The target is a NUDIX hydrolase from Micrococcales.

Target sequence: MEPPLAVDRNGQRLIELRPADEPTTAEADGLPCPLSLVVLTHQSRVLFGVNRWRMQWELPGGMIDAGETPRAAATRELQEETGVLVNEDDLRWVGLAVFDLLDPARRELAAVYDVVVLAPPLAHPTEELIRVGWIDLGDAPSDASPLDLAIARGTTEPGASLVSGR

Starting minibinder: MTEEEIKALFLKREVKKAIKVVNHYSDFYEGRGDYEMADKVIDSYLERIKKAYESGDYALVSYPR

This is the structural model for those sequences.
């Protein structure tokens, strides 16, 4: 059993950020890849939101719709959850987040994208993310998702596109 | 709209999200012939929907990350 990069309060684990080719469907490496996530950075802070149900700070993102690419889903979910519009082509493909989930125990993936914006984007709360904010990864709130923090830290370090579960 | 009608619309919306999750997982595992995992996921989410309905805690039916 490989050591996780992070474990959340429910015992779900981030195993690694895996270098891979960008998927075009909600499957990758023979596993489900139902989720896209966006690490959006402005002035060295990352956009997070408080999920209304889980009440923790999380990266914007969500499930990939039928017939939708992970990149399109990342763009759509960012706008739907925070109001932030980015060009789909401006997202940088980072890699696959590998999760060990529970109930039932299973391995699944998320497609991870990042983007650095130079102008302050107009982010606002939505029905899904009831608060939005800019998190300094060196001083993150204690109620942020440890899984999402680890993903963000792995993508925003110098050379972030080279992150793997070493 | 009455308070009860608003609550019913909210419940319907959250159940639709849960069905989307169940359908995604079921399609993937059944499509690969992993019927044991498909059954486990479906059973887990049916129980989560029941618990969410009884408690009002719809975090149970959202994608778990």
């Amino acid at each position: 059993m490989e050591p996780p990069l992070a474990v959340d309060r429910n015992g779900q684990r981030l195993i690694e950020l895996r270098p891979a080719d960008e998927p075009t469907t909600a499957e990758a490496d023979g596993l489900p890849c139902p989720l896209s996530l966006v690490v959006l950075t402005h002035q060295s802070r990352v956009l997070f939101g408080v999920n209304r149900w889980r009440m923790q700070w999380e990266l914007p993102g969500g499930m990939i719709d039928a017939g939708e690419t992970p990149r399109a889903a990342a763009t759509r979910e960012l706008q739907e959850e925070t109001g932030v519009l980015v060009n789909e082509d401006d997202l940088r493909w980072v890699g696959l987040a590998v999760f060990d989930l529970l109930d039932p125990a299973r391995r699944e993936l998320a497609a991870v994208y990042d983007v650095v914006v130079l102008a302050p984007p107009l982010a606002h709360p939505t029905e899904e993310l009831i608060r939005v904010g800019w998190i300094d990864l060196g001083d993150a709130p204690s109620d942020a998702s440890p899984l999402d923090l680890a993903i963000a830290r792995g993508t925003t370090e110098p050379g972030a596109s080279l992150v793997s579960g070493r | 709209m009455t308070e009860e009608e608003i609550k019913a619309l909210f419940l319907k919306r959250e159940v639709k999200k849960a069905i989307k999750v169940v359908n995604h997982y079921s399609d993937f595992y059944e499509g690969r012939g992993d019927y044991e995992m498909a059954d486990k996921v479906i059973d887990s989410y049916l129980e989560r929907i029941k618990k969410a309905y009884e408690s009002g805690d719809y975090a149970l039916v959202s994608y778990p990350r």

All structures and binding effects here come from computation, not from measurement.

## Design 1: Asp39Arg

Binder Asp39, in helix 2, has no lasting contact with the target. Note: Asp39Arg is expected to leave the complex essentially unchanged. Arginine finds no partner either, which probably explains why reversing the charge matters little. The starting design remains the running best.

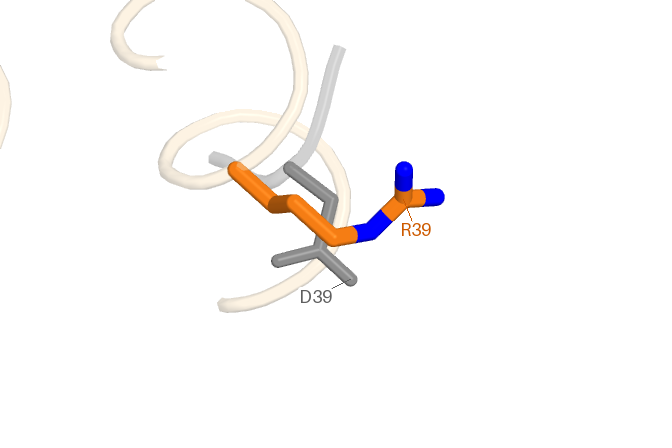
Asp39Arg, with the old side chain gray and the new one orange; target residues, otherwise blue, are too distant to appear. Each close-up shows one of several predicted models, with close polar atoms joined by dashes; the description keeps to bonds found in a majority of the models.

## Design 2: Glu14Asp

In helix 1, binder Glu14 lies against target Trp53 and hydrogen-bonds to it. Grafting Glu14Asp onto the running best improves its predicted grip. The shorter acid still touches Trp53 and trades the hydrogen bond for a salt bridge to target Arg52. In this pose, that may outweigh the lost bridge between binder Arg13 and target Glu127. Asp14 is carried forward.

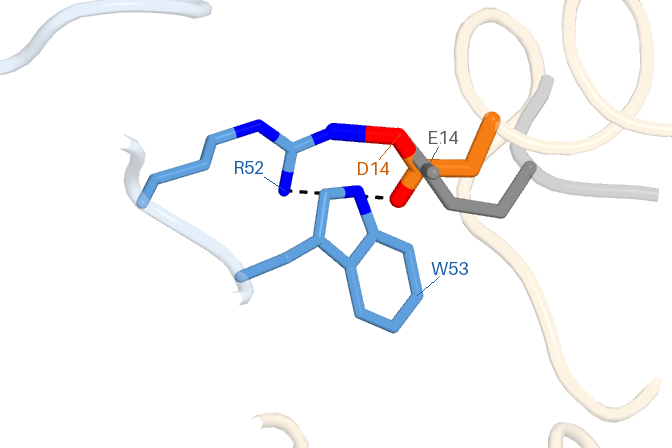
Glu14Asp beside target Arg52 and Trp53.

## Design 3: Tyr63Trp

Tyr63, in the binder's C-terminal loop, rests against target Gln12, Leu35, Phe99 and Leu101. The Tyr63Trp variant is predicted to bind more tightly than the running best. Tryptophan keeps the hydrophobic partners and also touches and hydrogen-bonds to target Glu108. Its larger ring plausibly fills this greasy patch better while offering a donor to the acid. Trp63 is kept.

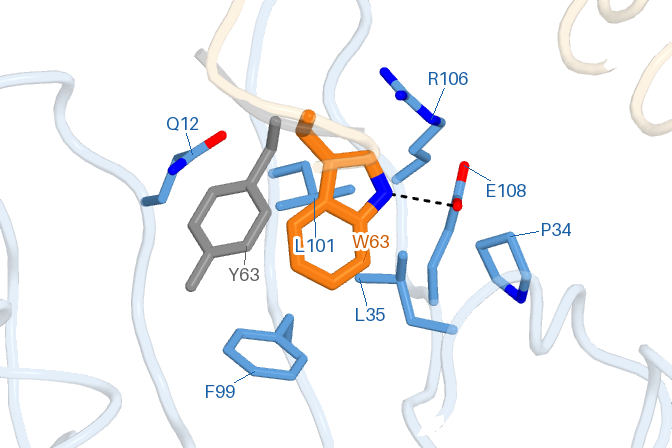
Tyr63Trp among target Leu35, Phe99, Leu101 and Glu108.

## Design 4: Asp14Phe + Arg32Lys

In helix 1, binder Asp14 now only grazes target Trp53, while binder Arg32 forms a salt bridge with target Glu27. Note: Asp14Phe + Arg32Lys is expected to strengthen the complex. Phe14 settles against Trp53, Lys32 preserves the bridge, and binder Leu9 gains contact with target Arg52 and Trp53. Better nonpolar cover for Trp53 is a plausible cause, but neither mutation is tested alone. Both join the running best.

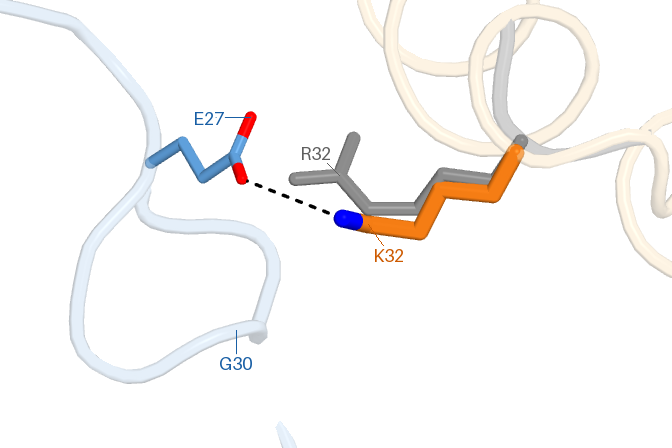
Arg32Lys near target Glu27 and Gly30.

## Design 5: Arg65Ala

The binder's terminal Arg65 forms salt bridges with target Glu58 and Asp148 but sits close to positively charged target Arg54. Grafting Arg65Ala onto the running best leaves its modelled grip about the same. Alanine touches target Met63 instead. Relief from repulsion may offset the lost bridges. Arg65 stays.

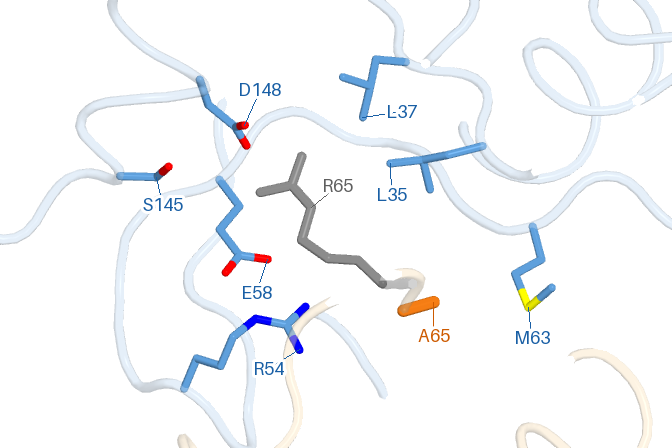
Arg65Ala with target Arg54, Glu58, Met63 and Asp148.

## Design 6: Phe14Tyr

Binder Phe14 leans on target Trp53. The Phe14Tyr variant is predicted to bind about as well as the running best. Tyrosine makes the same contact, and its hydroxyl appears to add nothing. Phe14 stays.

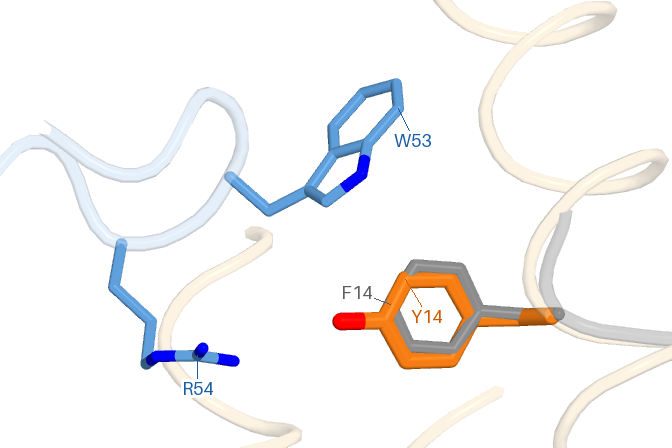
Phe14Tyr beside target Trp53 and Arg54.

## Design 7: Leu9Phe + Pro64Asp

Binder Leu9, in helix 1, touches target Arg52 and Trp53; Pro64, in the binder's loop, nestles against target Pro34, Leu35 and Met63. Note: Leu9Phe + Pro64Asp is expected to weaken the complex. Phe9 keeps its neighbours and adds target Glu127, but Asp64 only brushes target Arg54, and binder Ser62 and Trp63 lose hydrogen bonds to target Gln12 and Glu108. Replacing a rigid, nonpolar proline with an acid may unsettle the loop, though the mutations are not separated. Both are dropped.

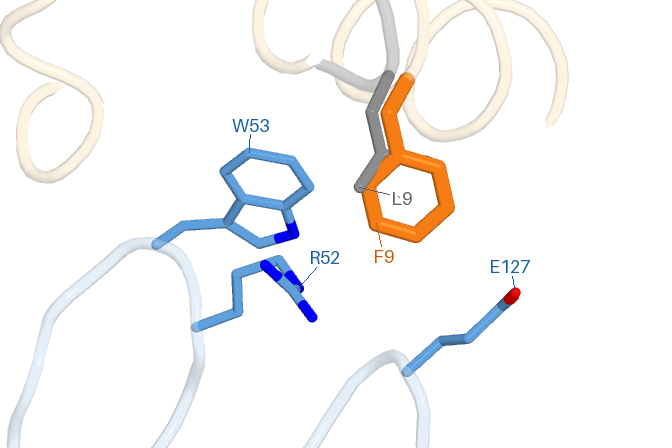
Leu9Phe near target Arg52, Trp53 and Glu127.

## Design 8: Leu9Gln

Binder Leu9, against target Arg52 and Trp53, now becomes polar. Grafting Leu9Gln onto the running best leaves its computed grip much as it is. Glutamine hydrogen-bonds to Arg52, perhaps compensating for the lost nonpolar contact. Leu9 stays.

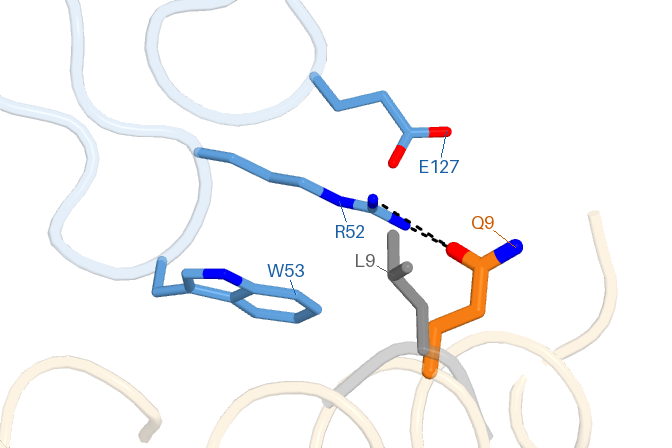
Leu9Gln near target Arg52, Trp53 and Glu127.

## Design 9: Tyr29Lys

Binder Tyr29, in helix 1, lies against target Pro32. The Tyr29Lys variant is predicted to bind far less tightly than the running best. Lysine scarcely reaches target Glu27, and distant contacts disappear, including binder Arg48 with target Asp103 and binder Trp63 with target Leu35. The aromatic ring may help seat the whole binder in a way a flexible, charged chain cannot. Tyr29 stays.

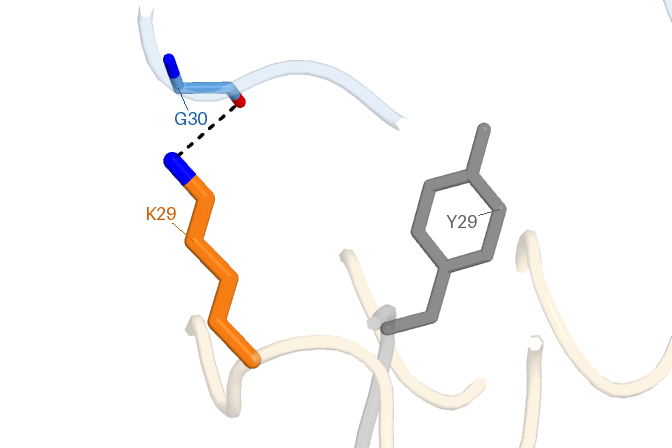
Tyr29Lys near target Gly30, with the old binder superimposed on the new pose.

## Design 10: Lys20Arg

Binder Lys20, in helix 1, touches target Met63 and pairs with target Asp65, close to the target's like-charged Arg76. Note: Lys20Arg is expected to leave the complex about as stable. Arginine adds a hydrogen bond to the Met63 backbone, but the balance of charges persists, which may limit any gain. Lys20 stays.

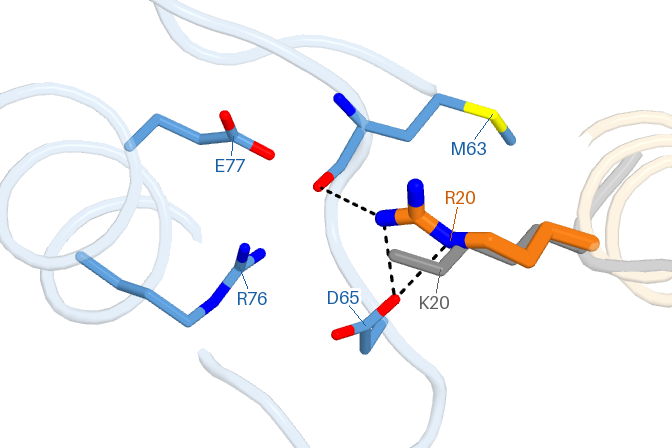
Lys20Arg with target Met63, Asp65, Arg76 and Glu77.

## Design 11: Ala59Phe

Ala59, in the binder's loop, contacts target Arg54. Grafting Ala59Phe onto the running best makes little difference to its predicted grip. Phenylalanine spreads over target Arg9, Asn10, Arg54 and Gln56, with a backbone hydrogen bond to Asn10, while binder Arg48 loses its bridge to target Asp103. These polar surroundings may offer a hydrophobic ring little reward. Ala59 stays.

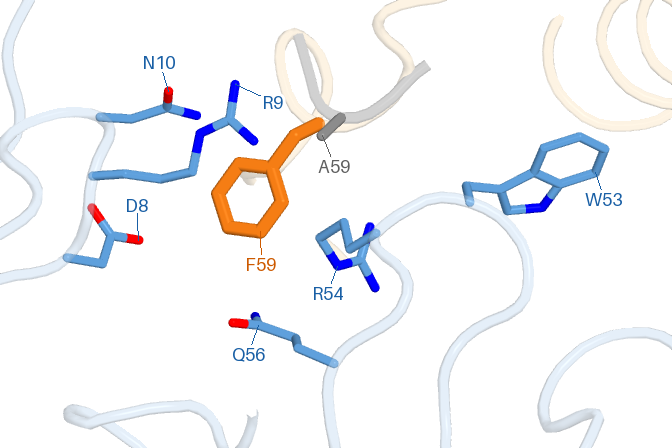
Ala59Phe among target Arg9, Asn10, Arg54 and Gln56.

## Design 12: Ile6Leu

Early in helix 1, binder Ile6 just skims target Trp53. The Ile6Leu variant is expected to bind about as well as the running best. Leucine meets Trp53 more fully, but other binder residues may already cover that ring adequately. Ile6 stays.

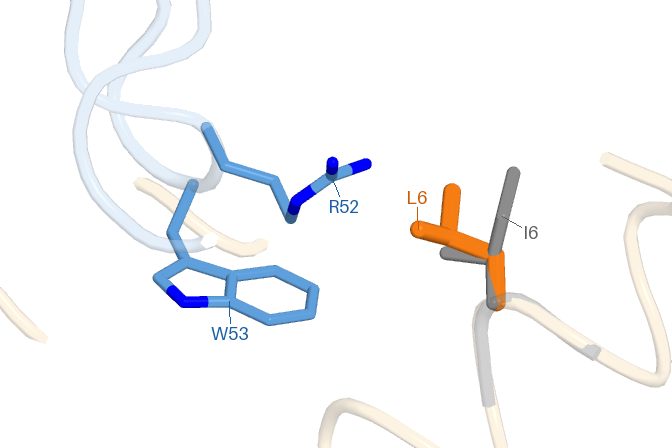
Ile6Leu beside target Arg52 and Trp53.

## Design 13: Ala59Glu

Binder Ala59, next to target Arg54, becomes an acid. Note: Ala59Glu is expected to leave the complex essentially unchanged. Glutamate keeps that contact and forms a salt bridge with target Arg9, which may only repay the cost of shedding water. Ala59 stays.

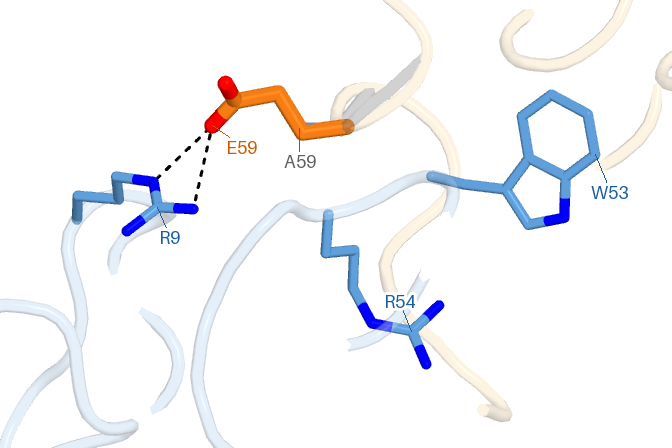
Ala59Glu with target Arg9, Trp53 and Arg54.

## Design 14: Lys20Arg + Phe28Tyr

Binder Lys20 meets target Met63 and Asp65; further along helix 1, Phe28 covers target Glu27, Gly30, Leu31 and Pro32. Grafting Lys20Arg + Phe28Tyr onto the running best leaves its modelled grip about level. Arg20 adds a bridge to target Glu77 and a hydrogen bond to the Met63 backbone, while Tyr28 bonds to the Gly30 and Leu31 backbone. Binder Tyr25 and Tyr29 lose contact with Pro32, possibly cancelling those gains. Neither mutation is kept.

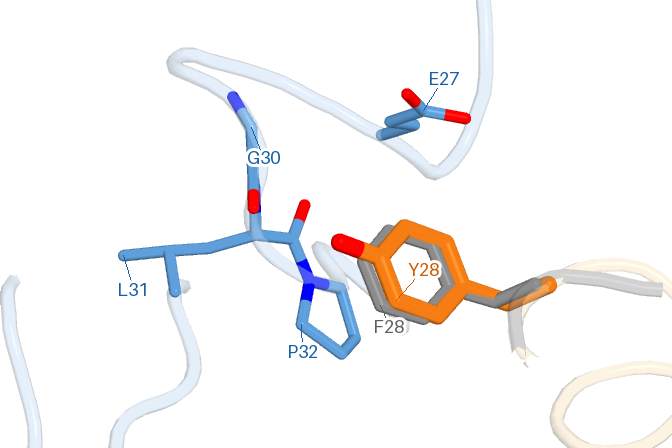
Phe28Tyr against target Glu27, Gly30, Leu31 and Pro32.

## Design 15: Lys20Ile + Ser62Asn

Binder Lys20 touches target Met63 and pairs with Asp65 nearby; Ser62, in the binder's loop, hydrogen-bonds to target Asn10 and Gln12. The Lys20Ile + Ser62Asn variant is predicted to bind about as tightly as the running best. Ile20 touches Met63 and Asn62 touches Asn10, without the polar bonds. Removing repulsion from target Arg76 may compensate. Neither mutation is kept.

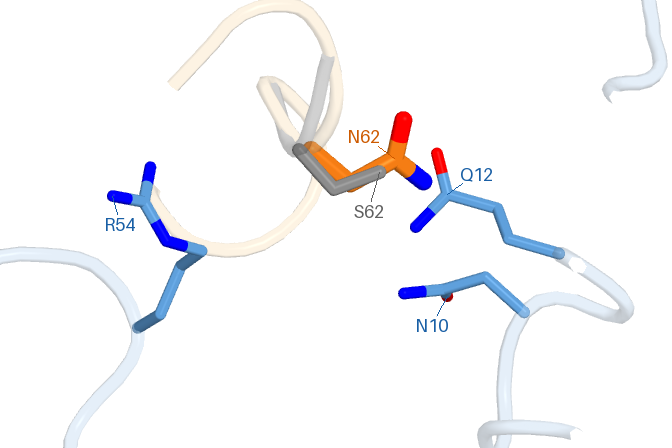
Ser62Asn near target Asn10, Gln12 and Arg54.

## Design 16: Met37Ile + Tyr58Val

Binder Met37, in helix 2, rests on target Pro104, and Tyr58, in the binder's loop, on target Trp53. Note: Met37Ile + Tyr58Val is expected to weaken the complex. Ile37 has no persistent target contact, while Val58 still touches Trp53. Shorter, branched side chains probably cover these rings less well, but either mutation could be responsible. Both are dropped.

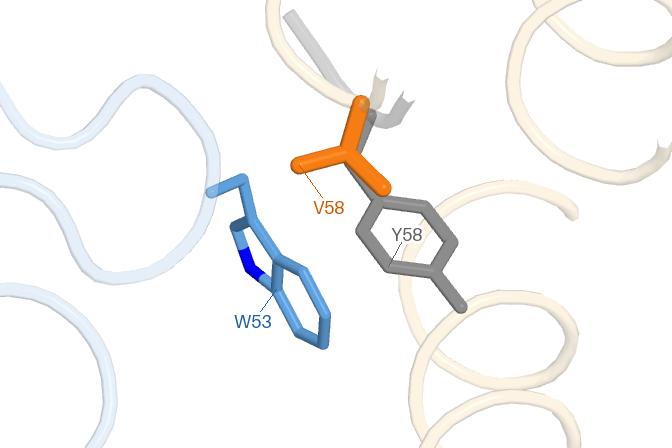
Tyr58Val beside target Trp53.

## Design 17: Lys17Pro

Midway along helix 1, binder Lys17 lies against target Met63. Grafting Lys17Pro onto the running best greatly loosens its predicted grip. Proline loses that contact, and binder Leu9 and Phe10 come away from target Trp53. Lacking a backbone amide hydrogen, proline likely distorts the helix that positions them. Lys17 stays.

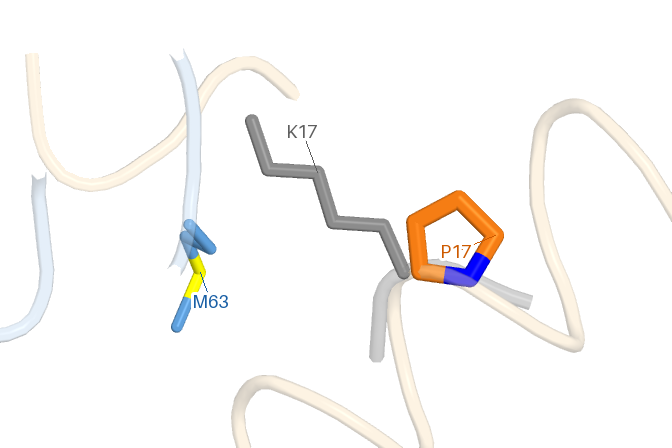
Lys17Pro near target Met63.

## Design 18: Phe28Met + Lys32Pro

Binder Phe28 covers target Glu27, Gly30, Leu31 and Pro32, and binder Lys32 pairs with that same glutamate. The Phe28Met + Lys32Pro variant is predicted to bind less tightly than the running best. Methionine loses Gly30 and Leu31, and the new proline gives up the salt bridge. Reduced coverage, the missing charge or strain in helix 1 could each contribute. Both mutations are dropped.

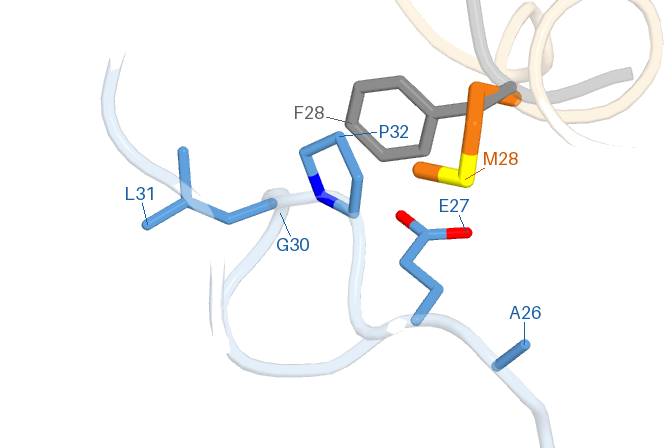
Phe28Met with target Glu27, Gly30, Leu31 and Pro32.

## Design 19: Phe28Tyr

Binder Phe28, on the target loop spanning Glu27 to Pro32, now changes alone. Note: Phe28Tyr is expected to leave the complex about as stable. Tyrosine again hydrogen-bonds to the backbone of target Gly30 and Leu31, while binder Tyr25 and Tyr29 leave target Pro32, suggesting an even trade. Phe28 stays.

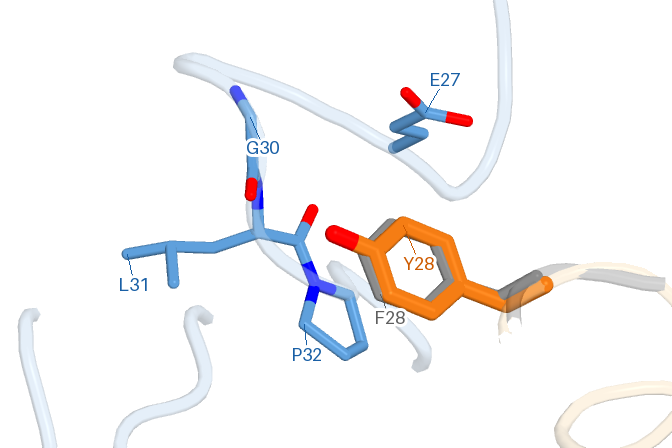
Phe28Tyr beside target Glu27, Gly30, Leu31 and Pro32.

## Overall best and what the predictions favor

Design 4 is the overall best and is predicted to bind far better than the start, with a confidently modelled interface. It carries Glu14Phe (by way of Asp14) + Arg32Lys + Tyr63Trp.

Final sequence: MTEEEIKALFLKRFVKKAIKVVNHYSDFYEGKGDYEMADKVIDSYLERIKKAYESGDYALVSWPR

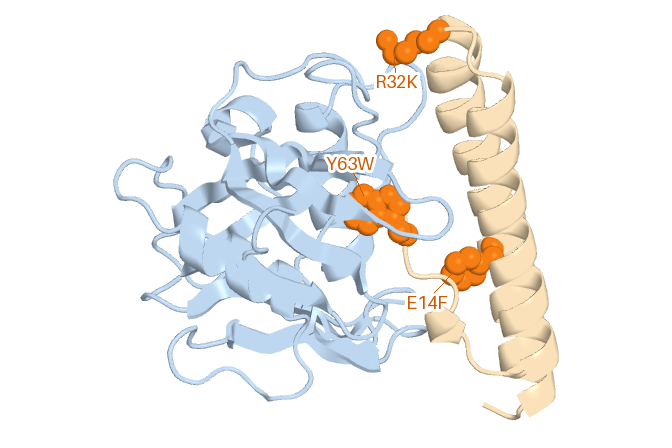
The final complex, with the target pale blue, the binder pale orange and side chains that differ from the start as orange spheres.

The predictions favor aromatic and nonpolar cover on three target patches. At Leu35, Phe99 and Leu101, tryptophan at binder position 63 is preferred to tyrosine and also bonds to target Glu108. Target Trp53 is surrounded by binder Leu9, Phe10, Tyr58 and position 14, where phenylalanine and tyrosine serve about equally. The loop around target Pro32 favors binder Tyr29 and accepts phenylalanine or tyrosine at position 28.

Binder Lys32 and Arg48 complement target Glu27 and Asp103, but extra polar bonds at binder positions 20, 28 and 59 bring no clear predicted gain, and the bridges from positions 20 and 65 appear dispensable.

The predictions argue most strongly against lysine at binder position 29 and proline within helix 1 at position 17. Less certainly, because the evidence comes from paired mutations, they favor keeping binder Pro64, Met37 and Tyr58, and avoiding methionine at 28 together with proline at 32.